# Mutating a helical minibinder against a MoaD/ThiS family protein

The target is a MoaD/ThiS family protein from Dehalococcoidia, possibly a single domain of it. Its site combines hydrophobic strand residues with nearby loops, a helical stretch and several arginines.

Target sequence: MKAVNNSISGVEEAVAKYTVEMFGLTSVVSGKRKAEMELGENVKLTDIVHGLKKVAPSLAGEVIHRDTDYLMEGFAFNINGRFYSDDRNLVLKESDRIILLAMATIG

The binder has 71 residues and meets this site with helices 1 and 3.

Starting sequence: SREEQARFLRVLAQNMAERFKDFPSPELEEVLREAEAFVNDKDATEEEFARINDKIFDVFYKILEEVKRRQ

Predicted complex (target, then binder):
Amino acid sequence: MKAVNNSISGVEEAVAKYTVEMFGLTSVVSGKRKAEMELGENVKLTDIVHGLKKVAPSLAGEVIHRDTDYLMEGFAFNINGRFYSDDRNLVLKESDRIILLAMATIG
Amino acid sequence: SREEQARFLRVLAQNMAERFKDFPSPELEEVLREAEAFVNDKDATEEEFARINDKIFDVFYKILEEVKRRQ
């Protein structure tokens, strides 16, 4: 029997740290200024949302839908100065500045 | 783009102003003026955007901590 079969090709570390900064209501709900997560390749905005429910679970039901990887109405990401709320095809990179905020005063 | 950056700073400034409307401070007033100046300056740079963005966050968390301690 062969001992190990995980070396067919060179193995590279594919995990990178992503940081989501929070502002206003979202920081109050989460109790955090930043949420950090380790993600693999082809990180999409929905992967960030999914990770946020793990590292900042108080966001679920308040900022993020409990049963989906989408933000609740009235919230958005701002990534490198541009707003995104529902761009499933947006691919992110570790250097992106990702900010989660309420689009208007919600209370 | 500068238009997108201006929209973002306006959203941040509006959120700060409303949240801290009962807790005025010179730092809050200064950063709100800087954000408005950026919004009104068609020649404002990406470096200025980044500086004001960072300052908004710094001031926001500073006041938030002060408000928590007074309440």
């Amino acid at each position: 029997m062969k001992a190990v079969n995980n070396s067919i090709s060179g193995v590279e570390e594919a995990v990178a740290k992503y940081t989501v900064e929070m502002f206003g209501l979202t920081s109050v709900v989460s109790g955090k200024r930043k949420a950090e997560m380790e993600l693999g390749e082809n990180v999409k905005l929905t992967d960030i949302v999914h990770g946020l429910k793990k590292v900042a679970p108080s966001l679920a039901g308040e900022v993020i839908h409990r049963d989906t990887d989408y933000l609740m109405e009235g919230f958005a990401f701002n990534i490198n100065g541009r707003f995104y709320s529902d761009d499933r095809n947006l691919v992110l990179k570790e250097s992106d500045r990702i900010i989660l905020l309420a689009m208007a005063t919600i209370g | 783009s500068r238009e997108e950056q201006a929209r973002f700073l306006r959203v941040l400034a509006q959120n700060m102003a409303e949240r801290f409307k009962d807790f005025p401070s010179p730092e809050l007033e200064e950063v709100l003026r800087e954000a408005e100046a950026f919004v009104n300056d068609k020649d404002a740079t990406e470096e200025e955007f980044a500086r004001i963005n960072d300052k908004i966050f710094d001031v926001f968390y500073k006041i938030l901590e002060e408000v928590k301690r007074r309440q």

All structures and binding changes here are computed predictions, with nothing measured. Each mutant is made from the best design so far, the incumbent, and compared with it.

## The surface around target Phe23 and Arg33

M16L/F57A changes binder Met16, which rests on target Phe23, and Phe57, which lies against target Glu21, Phe23 and Ile99. The predicted change in binding is a large decrease. The mutant cannot be placed reliably on the target. Losing the broad ring is a plausible cause, though the two mutations are not separated.

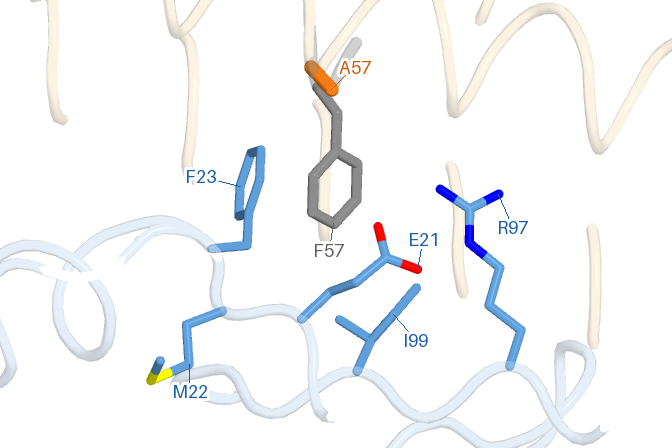
F57A overlaid on the incumbent's pose near target Glu21, Phe23 and Ile99, with the old side chain gray, the new one orange and target residues blue. The close-ups each come from a single predicted structure, whose polar contacts are dashed; the text follows the consensus of the predictions, so the two can differ.

N15L/E65Y replaces binder Asn15, which grazes target Phe23, Ala102, Ala104 and Thr105, and Glu65, which just reaches target Arg33. The pair leaves the modelled hold on the target far looser. No dependable pose emerges, and such faint original contacts do not explain the loss.

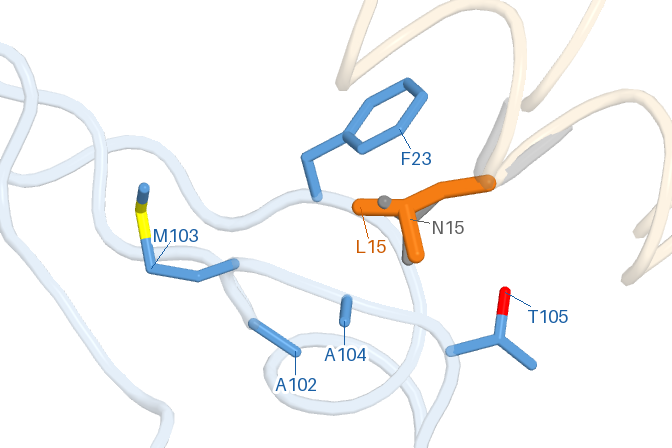
N15L overlaid on the incumbent's pose beside target Phe23, Ala102, Ala104 and Thr105.

Y61L removes a binder tyrosine that lies against target Ser27 and Arg33 and hydrogen-bonds to the backbone of target Met22. In this mutant, interaction is predicted to be strongly disfavoured. Its position on the target is uncertain. Leucine may be a poor partner for arginine, offering neither an aromatic face nor a negative charge.

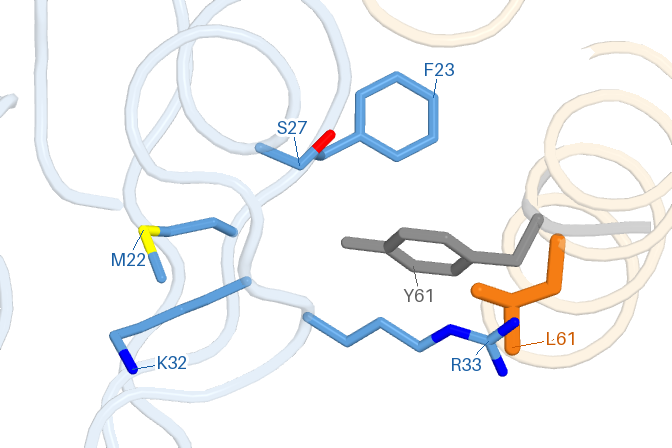
Y61L overlaid on the incumbent's pose near target Met22, Ser27 and Arg33.

Y61F takes only the hydroxyl from the same tyrosine, and with it the bond to target Met22. Here the mutation raises predicted binding, and the mutant becomes the incumbent. The ring still meets target Ser27 and Arg33, and binder Asp58 gains a salt bridge to Arg33. The ring apparently matters more than the hydrogen bond.

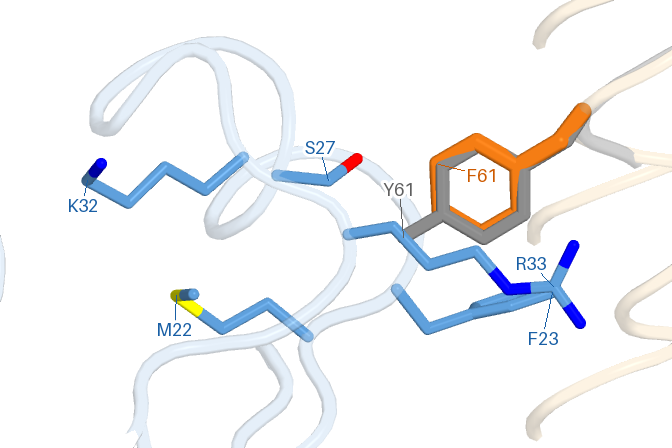
Y61F beside target Met22, Ser27 and Arg33.

F57L/F60L exchanges two binder rings: Phe57, now on target Phe23 and Ile99, and Phe60, on target Phe23 and Gly24. The computed result is a large decrease in binding. No trustworthy complex forms, which suggests that two leucines, although hydrophobic, cannot cover this surface as the rings do.

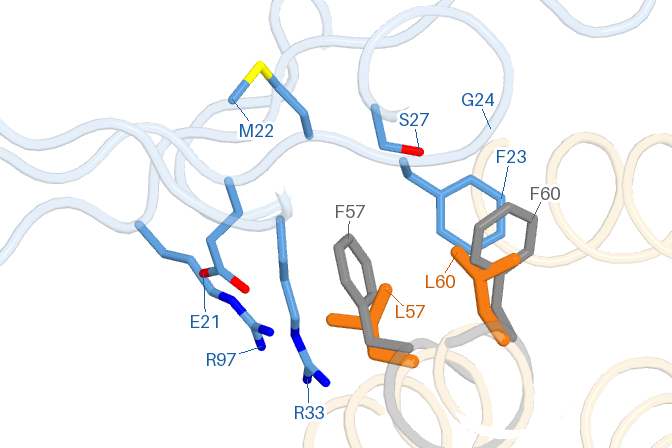
F57L/F60L overlaid on the incumbent's pose around target Glu21, Phe23 and Gly24.

## Helix 1 and the target strands

L12M alters another binder residue that touches target Phe23. It leaves the predicted hold tighter and is carried forward. Met12 has the same partner, so the contacts alone do not explain the gain, though an unbranched, flexible chain may settle better against the ring.

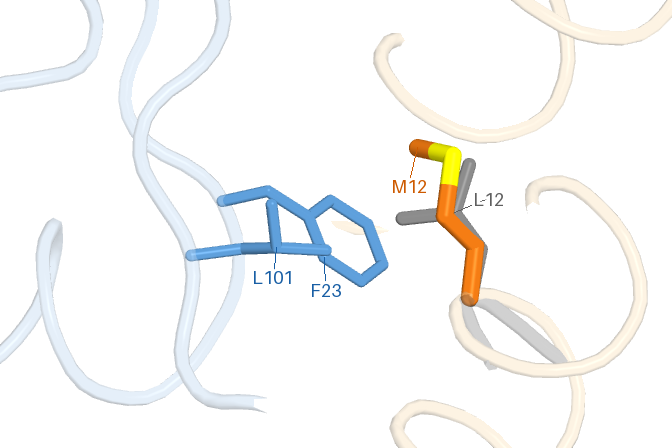
L12M next to target Phe23 and Leu101.

F8L/E18G changes binder Phe8, which contacts target Asn78, Phe83, Ile99 and Leu101, and Glu18, which has no lasting target contact. Interaction is predicted to be favoured, and both mutations join the incumbent. Leu8 keeps only Asn78 and Phe83, while Gly18 finds no steady partner. Binder Val11 and Phe49 also lose their respective contacts with target Phe83 and Gly81. This thinner packing does not account for the improvement, and neither mutation can be credited alone.

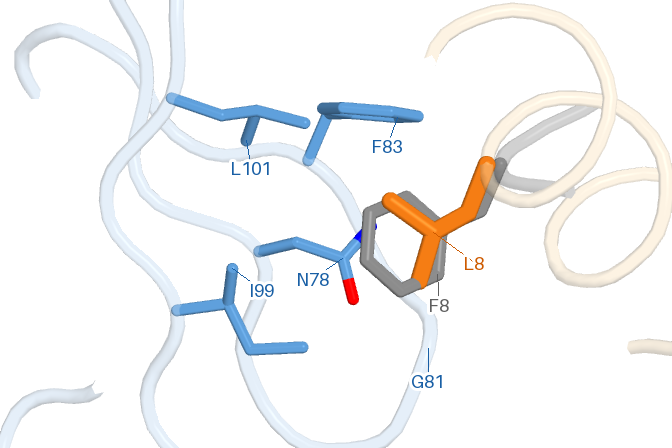
F8L among target Asn78, Phe83, Ile99 and Leu101.

N15Q lengthens binder Asn15, which now hydrogen-bonds to the backbone of target Ala102. Here predicted binding stays about level, and the incumbent is retained. Glutamine makes the same bond, so the extra methylene seems to add nothing.

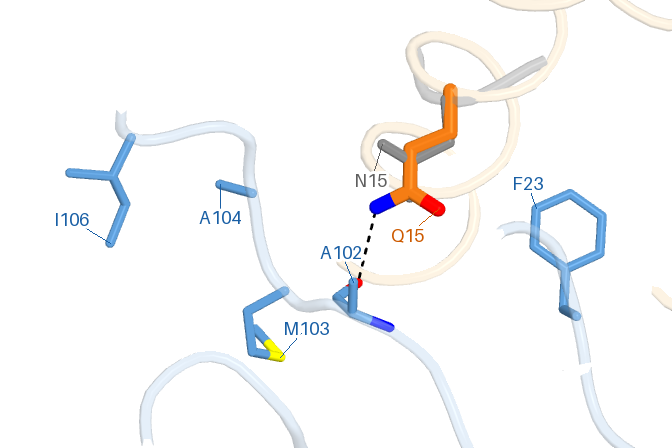
N15Q near target Phe23, Ala102 and Ala104.

E4Y replaces binder Glu4, which lies along target Arg82 and forms a salt bridge with it. The expected change in binding is a decrease. Tyrosine still touches Arg82, and binder Val11 regains target Phe83, but packing apparently cannot make up for the lost charge pair.

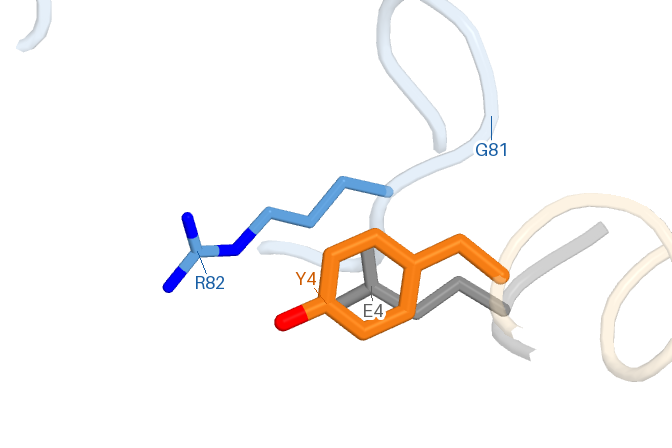
E4Y beside target Gly81 and Arg82.

## The polar borders of the site

Q5Y/F61D changes binder Gln5, which only brushes target Gly81, and Phe61, which rests on target Ser27 and Arg33. The pair leaves the modelled hold tighter, and this mutant takes over as incumbent. Tyr5 covers target Asn80 and Gly81, and Asp61 forms a salt bridge with Arg33. Binder Glu4 and Val11 pick up target Gly81 and Phe83 respectively, while binder Asp54 comes near the like-charged target Glu21. The added packing, the new salt bridge or both could be responsible.

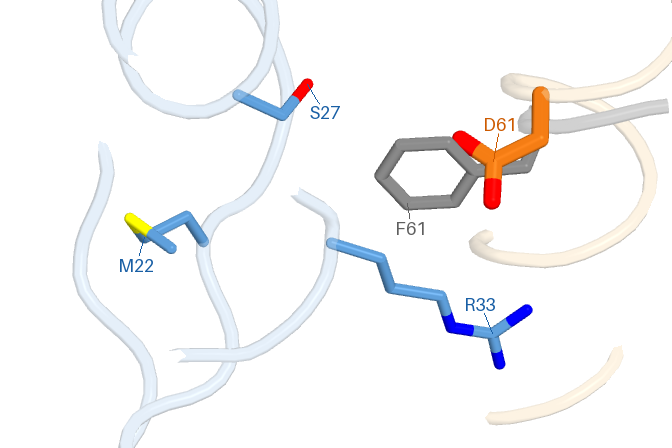
F61D near target Met22, Ser27 and Arg33.

D54W/F57D replaces binder Asp54, salt-bridged to target Arg97 beside Glu21, and Phe57, which spans target Glu21, Phe23, Arg33 and Ile99. Interaction is computed to be heavily disfavoured. No reliable arrangement is found. The pair removes a salt bridge and would put a carboxylate on a largely hydrophobic patch, and either could be costly.

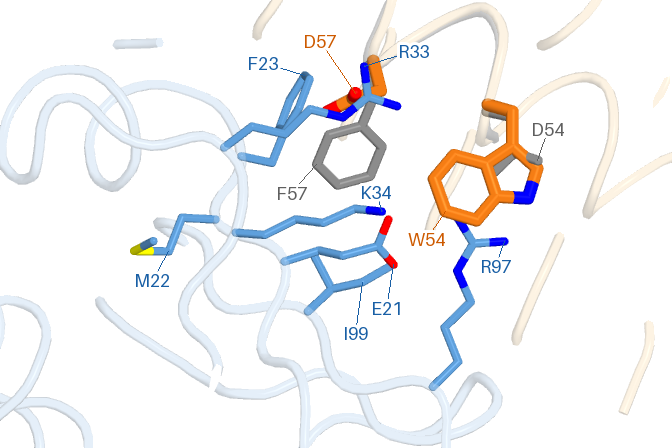
D54W/F57D overlaid on the incumbent's pose near target Glu21, Phe23, Arg97 and Ile99.

## Around target Gly24 and Ala102

F60I swaps the binder ring that covers target Phe23, Gly24 and Val28 for a branched chain. Here the mutation sharply lowers predicted binding. The binder has no well-defined placement. Glycine leaves the target backbone exposed, and a flat ring probably fits over it better than isoleucine can.

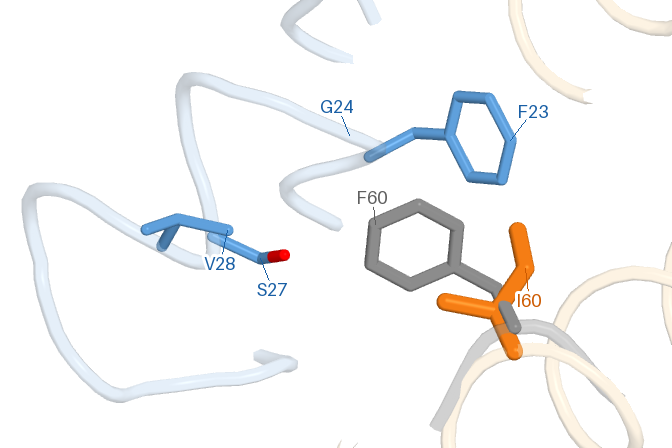
F60I overlaid on the incumbent's pose by target Phe23, Gly24 and Val28.

R19M/F60W enlarges that ring and replaces binder Arg19, which skims target Leu25, Val28 and Ile106. The predicted change in binding is a decrease. Met19 has no steady contact, and Trp60 keeps target Phe23 and Gly24, but both it and binder Leu64 lose Val28. The bulkier indole may disturb local packing, although R19M could contribute.

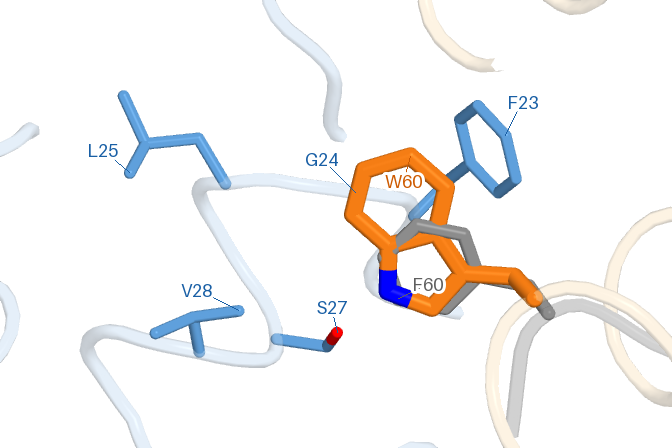
F60W beside target Phe23, Gly24, Leu25 and Val28.

N15G/R19W removes the binder amide bonded to target Ala102 and again replaces the lightly engaged Arg19. The computed hold is much looser. Trp19 settles on target Leu25 and Val28, but Gly15 has no stable contact and binder Leu64 loses Val28. The missing hydrogen bond, glycine's low helix propensity or crowding by tryptophan may be to blame.

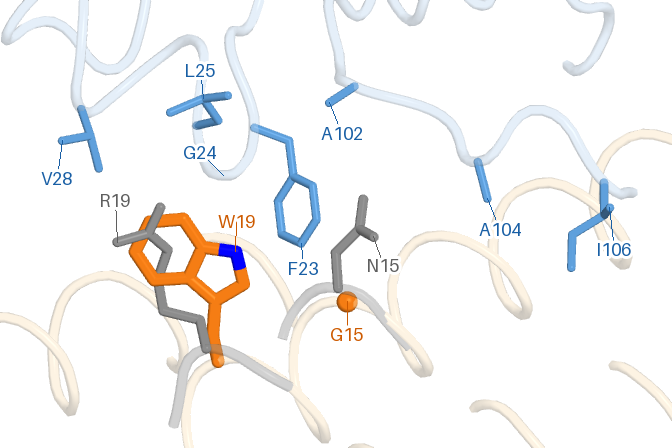
N15G/R19W near target Leu25, Val28 and Ala102.

N15Q again extends the binder's link to target Ala102, this time with Q5Y/F61D present. In this background, interaction is predicted to be disfavoured. The hydrogen bond survives, but binder Val11 loses target Phe83. The longer chain may nudge helix 1, breaking a contact that was already absent when the same mutation was neutral.

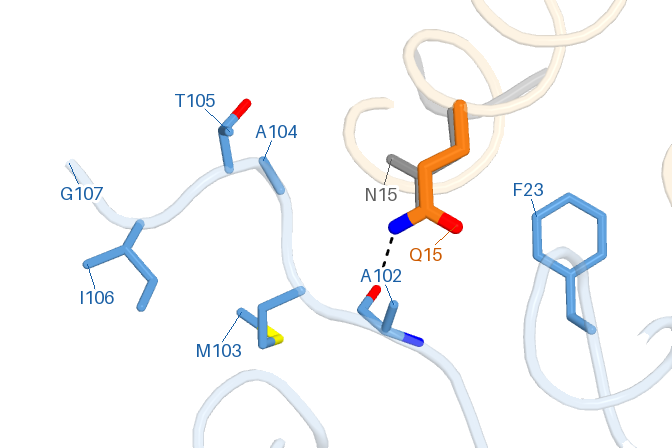
N15Q beside target Phe23 and the stretch from Ala102 to Gly107.

F60Q puts an amide in place of the binder ring over target Phe23, Gly24 and Val28. Here modelled binding falls steeply. Gln60 touches Phe23 and hydrogen-bonds to the Gly24 backbone but loses Val28, while binder Asn15 trades its bond to target Ala102 for contact with Phe23. As with the other replacements at position 60, the fit of phenylalanine seems hard to reproduce.

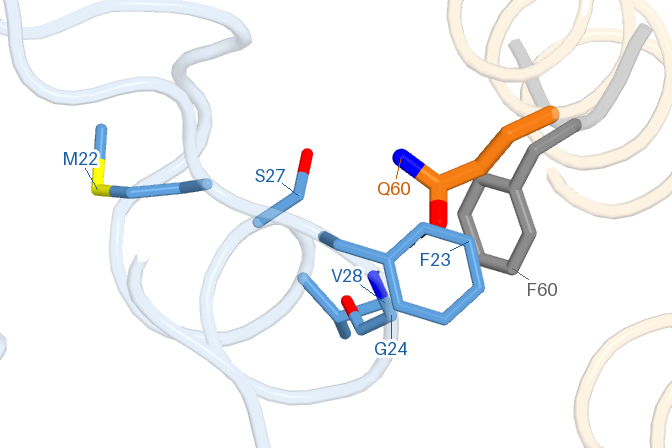
F60Q near target Phe23, Gly24 and Val28.

## The whole interface

The best design carries Q5Y/F8L/L12M/E18G/Y61D. It is predicted to bind far better than the starting design, and its interface is modelled with confidence.

Final sequence: SREEYARLLRVMAQNMAGRFKDFPSPELEEVLREAEAFVNDKDATEEEFARINDKIFDVFDKILEEVKRRQ

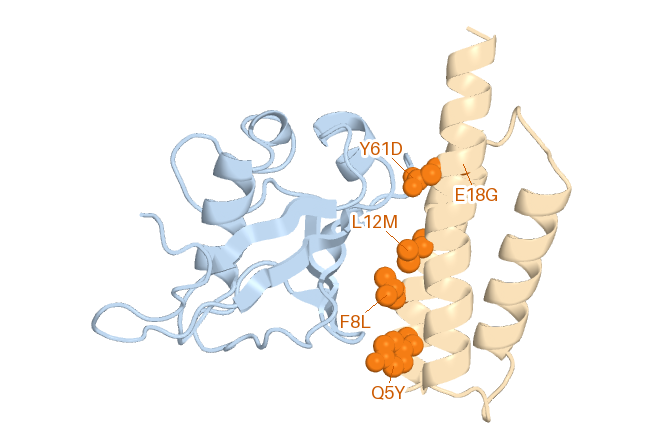
The final complex, with the target pale blue, the binder pale orange and side chains that differ from the start as orange spheres.

The predictions favour a hydrophobic cluster around target Phe23, built from binder Met12, Ile56, Phe57 and Phe60. The case for phenylalanine is clearest at position 60, since position 57 changes only in double mutants. Along helix 1, binder Arg7, Leu8 and Val11 meet target Phe83, Tyr5 covers target Asn80 and Gly81, and the short amide of Asn15 suits the backbone of target Ala102.

Around this core, the predictions favour acidic binder residues facing target arginines: Glu4 with Arg82, Asp54 with Arg97, and Asp58 and Asp61 with Arg33. Phenylalanine also serves at position 61. They argue against leucine there, against aliphatic or polar replacements for the central rings, and against giving up the Glu4 salt bridge or the Asn15 hydrogen bond in exchange for more packing.